# Designing a nanobody against a Pseudonocardia CBS domain-containing protein

The target, a CBS domain-containing protein from Pseudonocardia: MRIIGILDQKGRTVHAVSPEARVTEAVDVLCEAAVGAVLVRDEDGKIRGILSERDIVRAFRTRGAKLADATVADIMTRNVTTCRPNDTVAGAMAVMTRGRFRHLPVMDGSQLVGLVSIGDLVKHRVREMELETGVLRDIVIAKR

The starting nanobody, numbered sequentially along its chain: EVQLVESGGGLVQAGGSLRLSCVASGITISFNSMAWYRQPPGNERDWVATISGRYGTYADSVKGRFTVSRDNAKNTLYLQMNSLEPEDTATYYCWDYNNNIWGQGTLVTVSS

Predicted structure:
């Protein structure tokens, strides 16, 4: 299956914040939308980073209570790896595993079309394995 | 043929209120992240607010006074501006994060 197929199933909504937003506001978005990451874009249309729950936990270790005063730009993950709608799910999982990324923005040229998480891809892979197991069971039954 | 068109700007006294609208055509914005920016006369464009899903985030200078919202049935983004100050004088632009498309802007002038 291709990444576009994942977006068709999970939806294409991408939650985003400004790099100038306070971390506390980004936390509100993460919690209220029940997502693990938000995309960080600036007015020039470039992806500046991703802010994840893991980034917040890491930043709390170093900043403690001062985290409430920080901006998204202060703590976000820079150097964002992206994928394309026509990339394979298996390929994207391999990139995430090697690079230790949990989220990939999906880009079609300069257009942002979605955001996928490792959980999204694992859920798809488990679904595939369940279907494959059902097919093998049916073959065994038919041979009886 | 894809457009964002802002309206609702004008002259208002300090302490007053305005509601800006940004109507999208040629695209559907219901699931996009959308933002308002403003450019004060002679200055750079500043971030004002972002709506992501149903949740707004705000620059410190407008927090508590401005509210971003949208009406998906009308394909329209809003900015409710209350307790306006002369420093809010600017051209206000809407921006579609997903498609990287800007509106043409609407001028807001706040007199003292």
């Amino acid at each position: 299956m291709r990444i576009i197929g994942i977006l068709d199933q999970k939806g294409r909504t991408v939650h985003a914040v400004s790099p100038e937003a306070r971390v506390t506001e980004a936390v509100d978005v993460l919690c209220e939308a029940a997502v693990g990451a938000v995309l960080v874009r600036d007015e020039d249309g470039k992806i500046r980073g991703i802010l994840s729950e893991r980034d917040i936990v890491r930043a709390f270790r170093t900043r403690g209570a001062k985290l409430a005063d920080a901006t998204v730009a202060d703590i976000m993950t820079r150097n964002v790896t992206t994928c394309r709608p026509n990339d394979t799910v298996a390929g994207a999982m391999a990139v995430m595993t090697r690079g230790r990324f949990r989220h990939l923005p999906v880009m079609d040229g300069s257009q942002l079309v979605g955001l996928v998480s490792i959980g999204d891809l694992v859920k798809h892979r488990v679904r595939e394995m369940e279907l494959e197991t059902g097919v093998l069971r049916d073959i065994v039954i038919a041979k009886r | 043929e894809v457009q964002l068109v802002e309206s609702g700007g004008g002259l208002v006294q300090a302490g007053g209120s305005l509601r800006l609208s940004c109507v999208a055509s040629g695209i559907t914005i219901s699931f996009n992240s959308m933002a308002w920016y403003r450019q004060p006369p002679g200055n750079e464009r500043d971030w004002v607010a972002t709506i992501s899903g149903r949740y707004g985030t705000y620059a410190d200078s407008v927090k508590g006074r401005f509210t971003v919202s949208r009406d998906n049935a009308k394909n329209t983004l809003y900015l409710q501006m209350n307790s306006l100050e002369p420093e809010d004088t600017a051209t206000y632009y809407c921006w579609d994060y997903n498609n990287n498309i800007w509106g043409q802007g609407t001028l807001v002038t706040v007199s003292s």

All structures and binding outcomes here are computed predictions, not measurements.

1. Should I prioritize Y55H with G56L when choosing which binders to make? Result: No, predicted binding falls. In the binder's CDR2, Y55 packs against target E32 and A33 and hydrogen-bonds to the E32 backbone. Histidine makes similar contacts and adds target V29, while L56 finds no steady partner. Elsewhere, binder S33 loses its bond to the target A16 backbone, and binder D60 comes close to the like-charged target E25. Either could contribute to the drop.

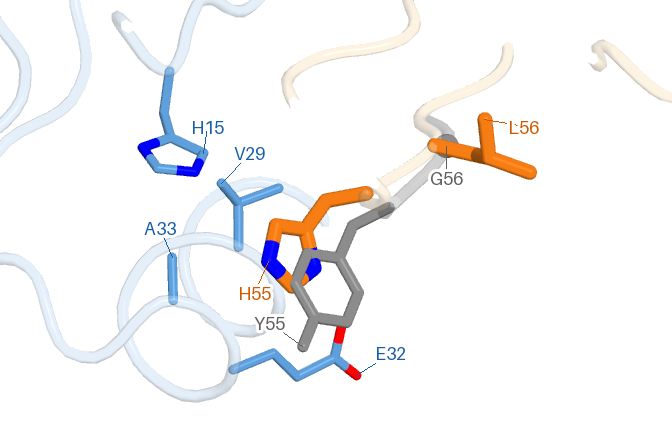
Y55H and G56L near target H15, V29, E32 and A33, with old side chains gray, new ones orange and target residues blue. The close-ups each come from a single predicted structure, whose polar contacts are dashed; a bond that most other predictions lack is treated as absent in the text.

2. Does the binder bind the target better with S52F and N98F? Result: No, it is predicted to bind far worse. In the incumbent, S52 of CDR2 rests against target H15 and bonds to the A16 backbone, while N98 of CDR3 pairs backbone to backbone with target L112. The candidate has no reliable docking arrangement. A bulky ring may not fit where serine sits, but either change could be responsible.

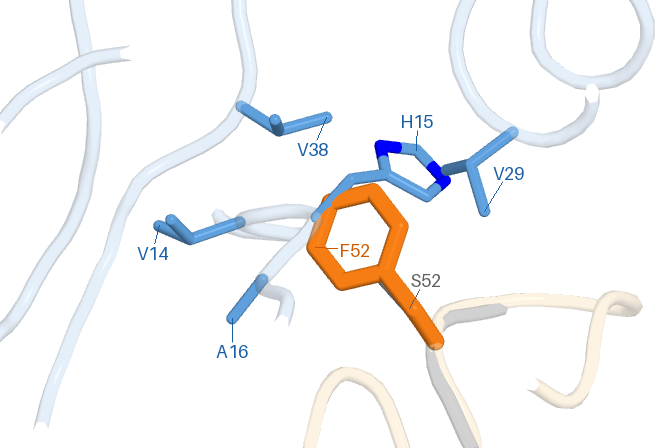
S52F laid onto the earlier design's pose, beside target V14, H15, A16, V29 and V38.

3. How does G53H affect recognition of the target? Result: Predicted recognition suffers. The CDR2 glycine only grazes target H15, whereas histidine packs against D28 and E32 on the target helix. The binder shifts, gaining some packing but losing the bond from its S33 to the target V14 backbone and the contacts of its W47 with target S18 and E20. The new contacts apparently do not repay that displacement.

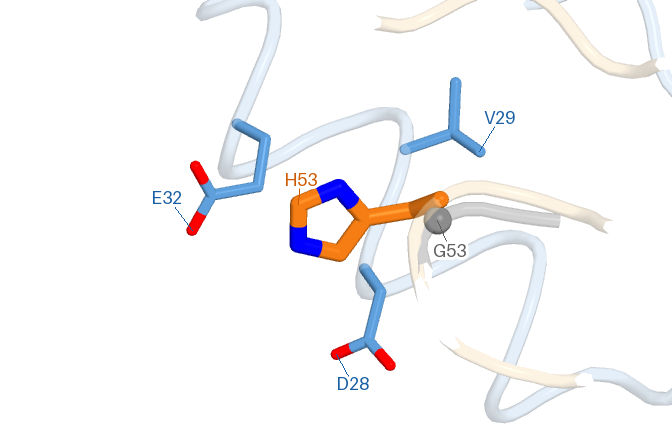
G53H with the old binder laid onto the new pose, beside target D28, V29 and E32.

4. Do T50S and N99Q leave binding unchanged? Result: No, predicted binding goes up, and this candidate becomes the incumbent. Position 50 in CDR2 only brushes the target with either residue, and Q99 in CDR3 gives up the hydrogen bond N99 made to target Q111. The gains lie elsewhere: binder S33 packs against target A16, binder Y37 bonds to the target E43 backbone, and binder S52 bonds to target H15. The binder may sit more snugly, though neither change can be credited alone.

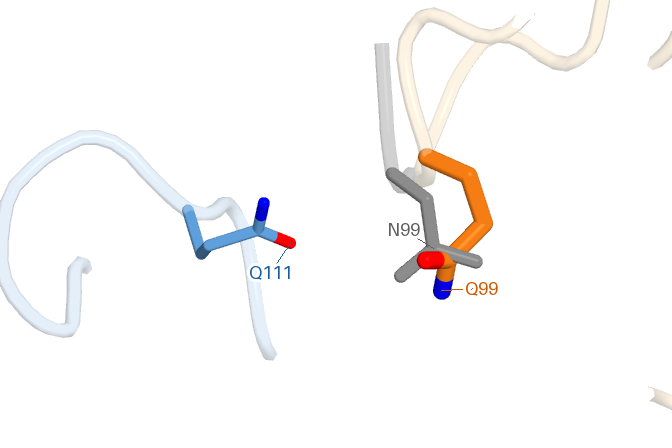
N99Q beside target Q111.

5. Is the candidate with S33Q and T57S better, worse or a tie? Result: Far worse, by prediction. S33 in the binder's CDR1 bonds to the backbone of target V14 and A16, and T57 in CDR2 packs against target E25. With both replaced, the complex cannot be modelled with confidence. Glutamine may be too long for such a close approach to the backbone, although losing threonine's methyl group could also matter.

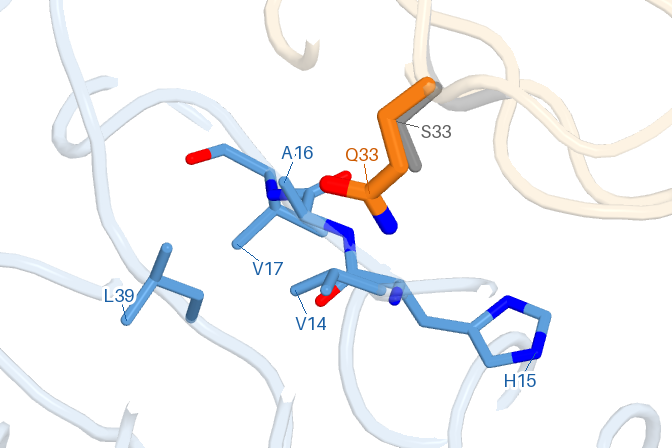
S33Q laid onto the earlier design's pose, beside target V14, H15, A16, V17 and L39.

6. Should I prioritize Y55V? Result: Yes, predicted binding rises, and the change is carried forward. Tyrosine packs against target V29 and E32; valine keeps both and adds D28. Binder Q99 also settles against target Q111. A compact nonpolar side chain seems to fit this helix face well, where it can meet V29 and the carbon stems of the acidic residues.

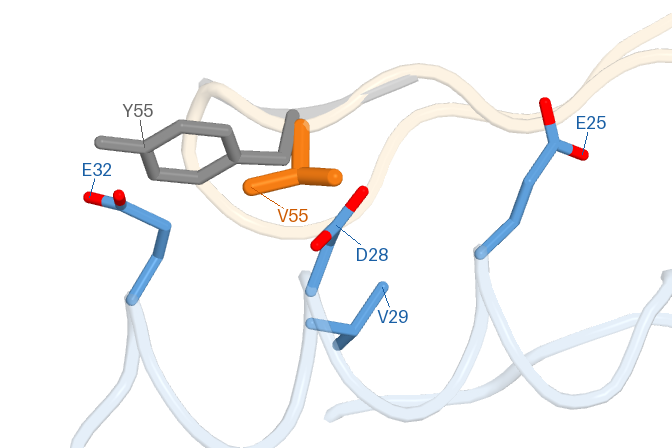
Y55V beside target E25, D28, V29 and E32.

7. Does the binder bind better with S33R? Result: No, predicted binding is far worse. Serine bonds to the backbone of target V14 and A16 and nestles against A16, while the arginine candidate finds no convincing placement. This lone change shows that the position is sensitive. As with glutamine, the likely problem is a long side chain where only a short one fits.

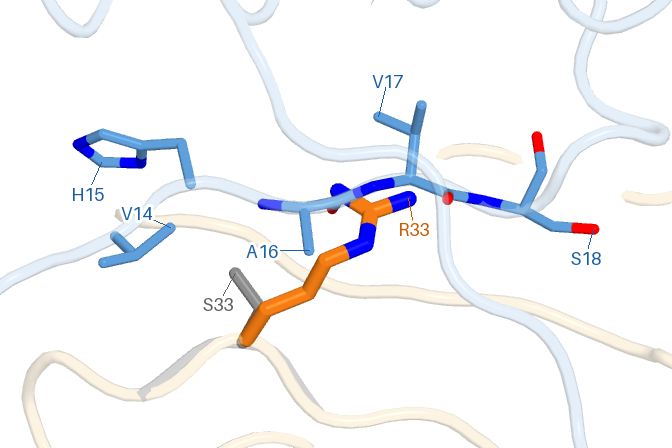
S33R laid onto the earlier design's pose, beside target V14, H15, A16, V17 and S18.

8. What do G53V and Y97H do to recognition? Result: Predicted recognition suffers badly. G53 lies just beside target H15. Y97 in the binder's CDR3 packs against target A16, V17 and R41, bonds to the S18 backbone, and uses its own backbone to bond to R41. The candidate's docking is too uncertain to read contacts from. Histidine lacks tyrosine's reach and valine may crowd position 53, but the effects cannot be separated.

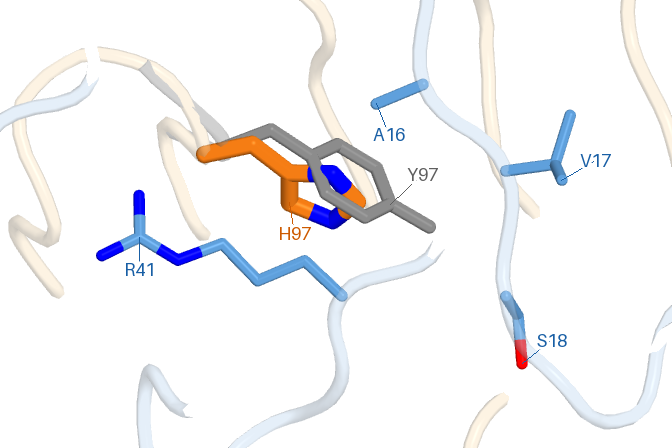
Y97H laid onto the earlier design's pose, beside target A16, V17, S18 and R41.

9. Is binding unchanged by F31H and Y97W? Result: No, predicted binding drops sharply. Position 31 in CDR1 only skims target T13 either way. W97 keeps target A16 and R41 and reaches L39 and L112, but loses V17 and the bond to S18. Binder Y37 and N98 also lose their bonds to the backbone of target E43 and L112, respectively. The larger ring plausibly unsettles its neighbours, though it is not tested alone.

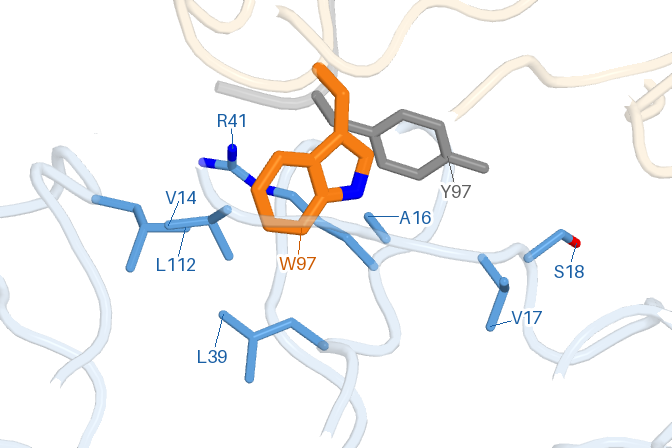
Y97W among target V14, A16, V17, S18, L39, R41 and L112.

10. Better, worse or a tie for S52E with V55Q? Result: Far worse in the prediction. The incumbent's S52 bonds to target H15, and its V55 packs against target D28, V29 and E32. No dependable complex emerges for the candidate. Glutamate brings extra length and negative charge near an acidic helix, while glutamine replaces a compact nonpolar contact, so both are plausible causes.

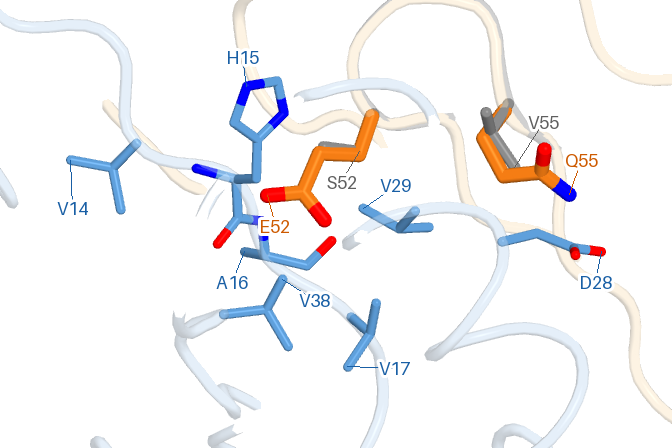
S52E and V55Q laid onto the earlier design's pose, beside target V14, H15, A16, V17, D28, V29 and V38.

11. Is Q99S worth prioritizing? Result: Not particularly; predicted binding is about the same, and the incumbent stays. In the incumbent, Q99 now both packs against and hydrogen-bonds to target Q111, which serine scarcely reaches. Meanwhile, the backbones of binder F31 and N98 gain bonds to target V14 and R41, respectively. The Q111 contact appears dispensable or easily offset.

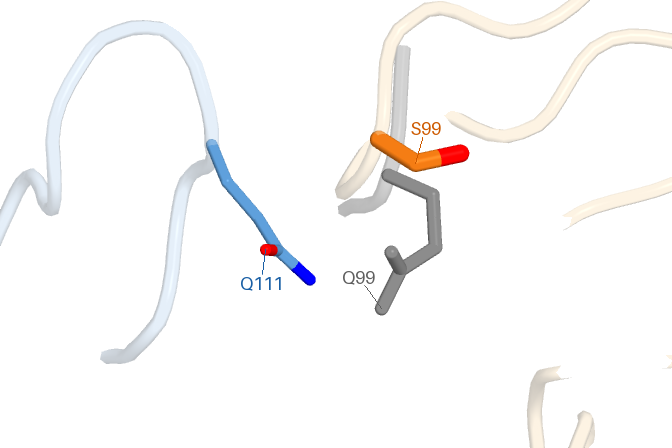
Q99S beside target Q111.

12. Does the binder do better with F31N and Q99N? Result: No, predicted binding is about the same, so neither is kept here. N31 makes only glancing contact with target T13 and V14, much as phenylalanine did with T13. N99 retains the bond to target Q111 without the packing. Both positions seem tolerant, which hints that T50S mattered more than N99Q in candidate 4.

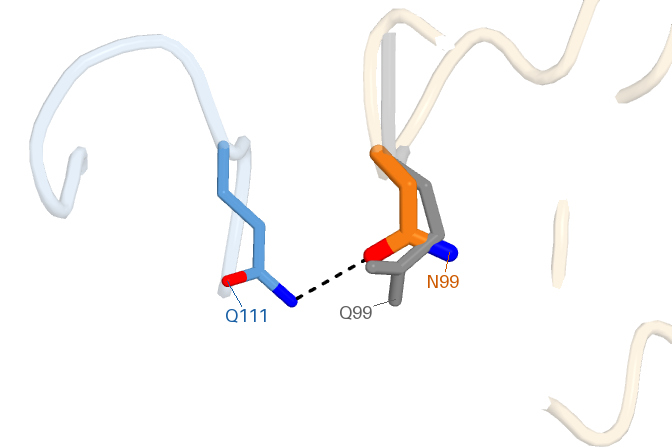
Q99N beside target Q111.

13. How does W95N affect recognition? Result: Predicted recognition weakens. The CDR3 tryptophan lies against target R41 and D42, whereas asparagine makes no lasting contact. Binder N100 picks up target D44 and G45, but binder Y97 loses target V17 and S18. The broad ring probably both covers the target strand and helps position the rest of CDR3.

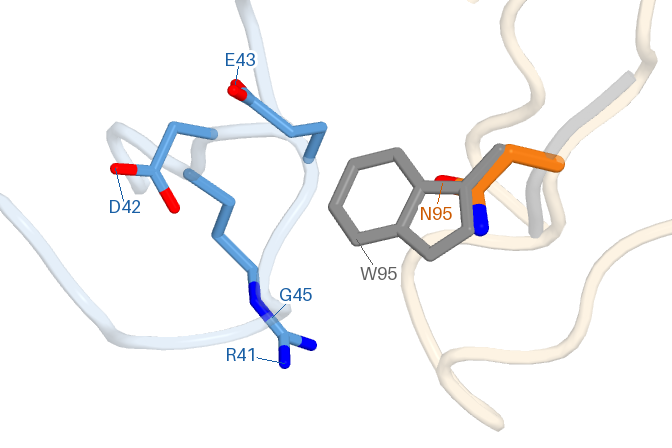
W95N beside target R41, D42, E43 and G45.

14. Do S33T and N98Q leave binding unchanged? Result: Yes, essentially unchanged in the prediction, and the incumbent stands. T33 preserves serine's contacts with target V14 and A16, as might be expected of another short hydroxyl side chain. Q98 replaces the backbone pairing with target L112 by bonds to R12, V14, Q111 and V113, and packs against V14 and L112. However, binder Y97 trades target V17 and S18 for L39 and L112. That loss, or the cost of burying a polar amide, may cancel the new bonds.

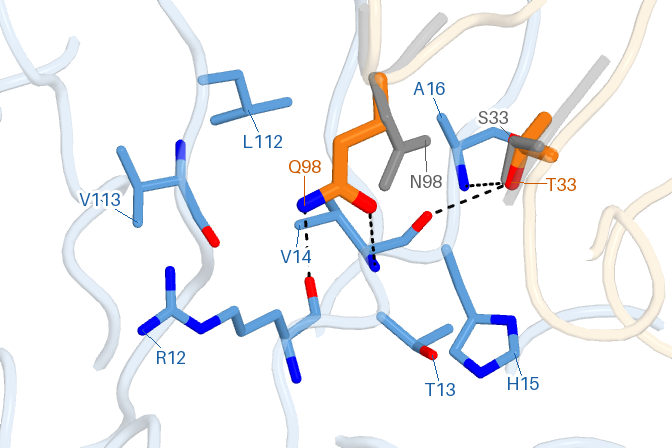
N98Q and S33T beside target R12, T13, V14, H15, A16, L112 and V113.

15. Is the candidate with F31N and N98V better, worse or a tie? Result: Better, as predicted binding improves, and it becomes the incumbent. N31 now packs against target T13. V98 gives up the backbone pairing with target L112 but packs against V14 and L112, while its backbone bonds to R41 and Q111. Binder Q99 lets go of target Q111. Valine suits these nonpolar neighbours and is the likelier source of the gain, since F31N brought none in candidate 12, but it is never tested alone.

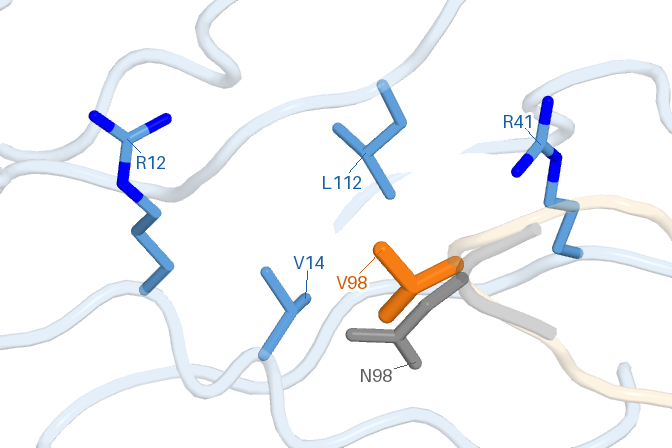
N98V beside target R12, V14, R41 and L112.

The best design carries F31N, T50S, Y55V, N98V and N99Q. Its interface is modelled with confidence, and it is predicted to bind far better than the start.

Final sequence: EVQLVESGGGLVQAGGSLRLSCVASGITISNNSMAWYRQPPGNERDWVASISGRVGTYADSVKGRFTVSRDNAKNTLYLQMNSLEPEDTATYYCWDYVQNIWGQGTLVTVSS

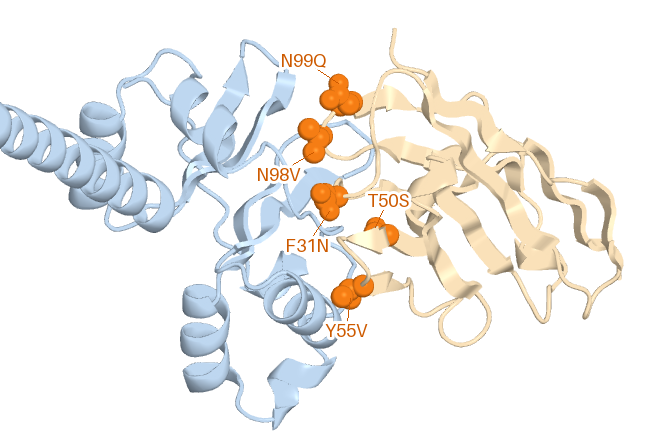
The final complex, with the target pale blue, the binder pale orange and the side chains that differ from the start as orange spheres.

What does this target want from a binder? The predictions favor a short hydroxyl side chain, serine or threonine, at binder position 33 to meet the backbone of target V14 and A16. They favor tryptophan at 95 against target R41 and D42, and tyrosine at 97 spanning target A16 to S18 and R41. Compact valines suit position 55, on the target helix at D28, V29 and E32, and probably position 98, against target V14 and L112. Positions 31 and 99 look more forgiving.

The modelled interface also rests on binder residues that are never varied: W47 against target S18, E20 and A21, Y37 and W102 against target E43, and salt bridges from D60 and K63 to target R22 and E25, respectively.

The predictions argue against long side chains at binder position 33, replacing glycine at 53 and shrinking W95. Less certainly, because the changes come in pairs, they argue against enlarging S52 or swapping Y97 for another ring. They favor a close fit that preserves the existing contacts over simply adding hydrogen bonds.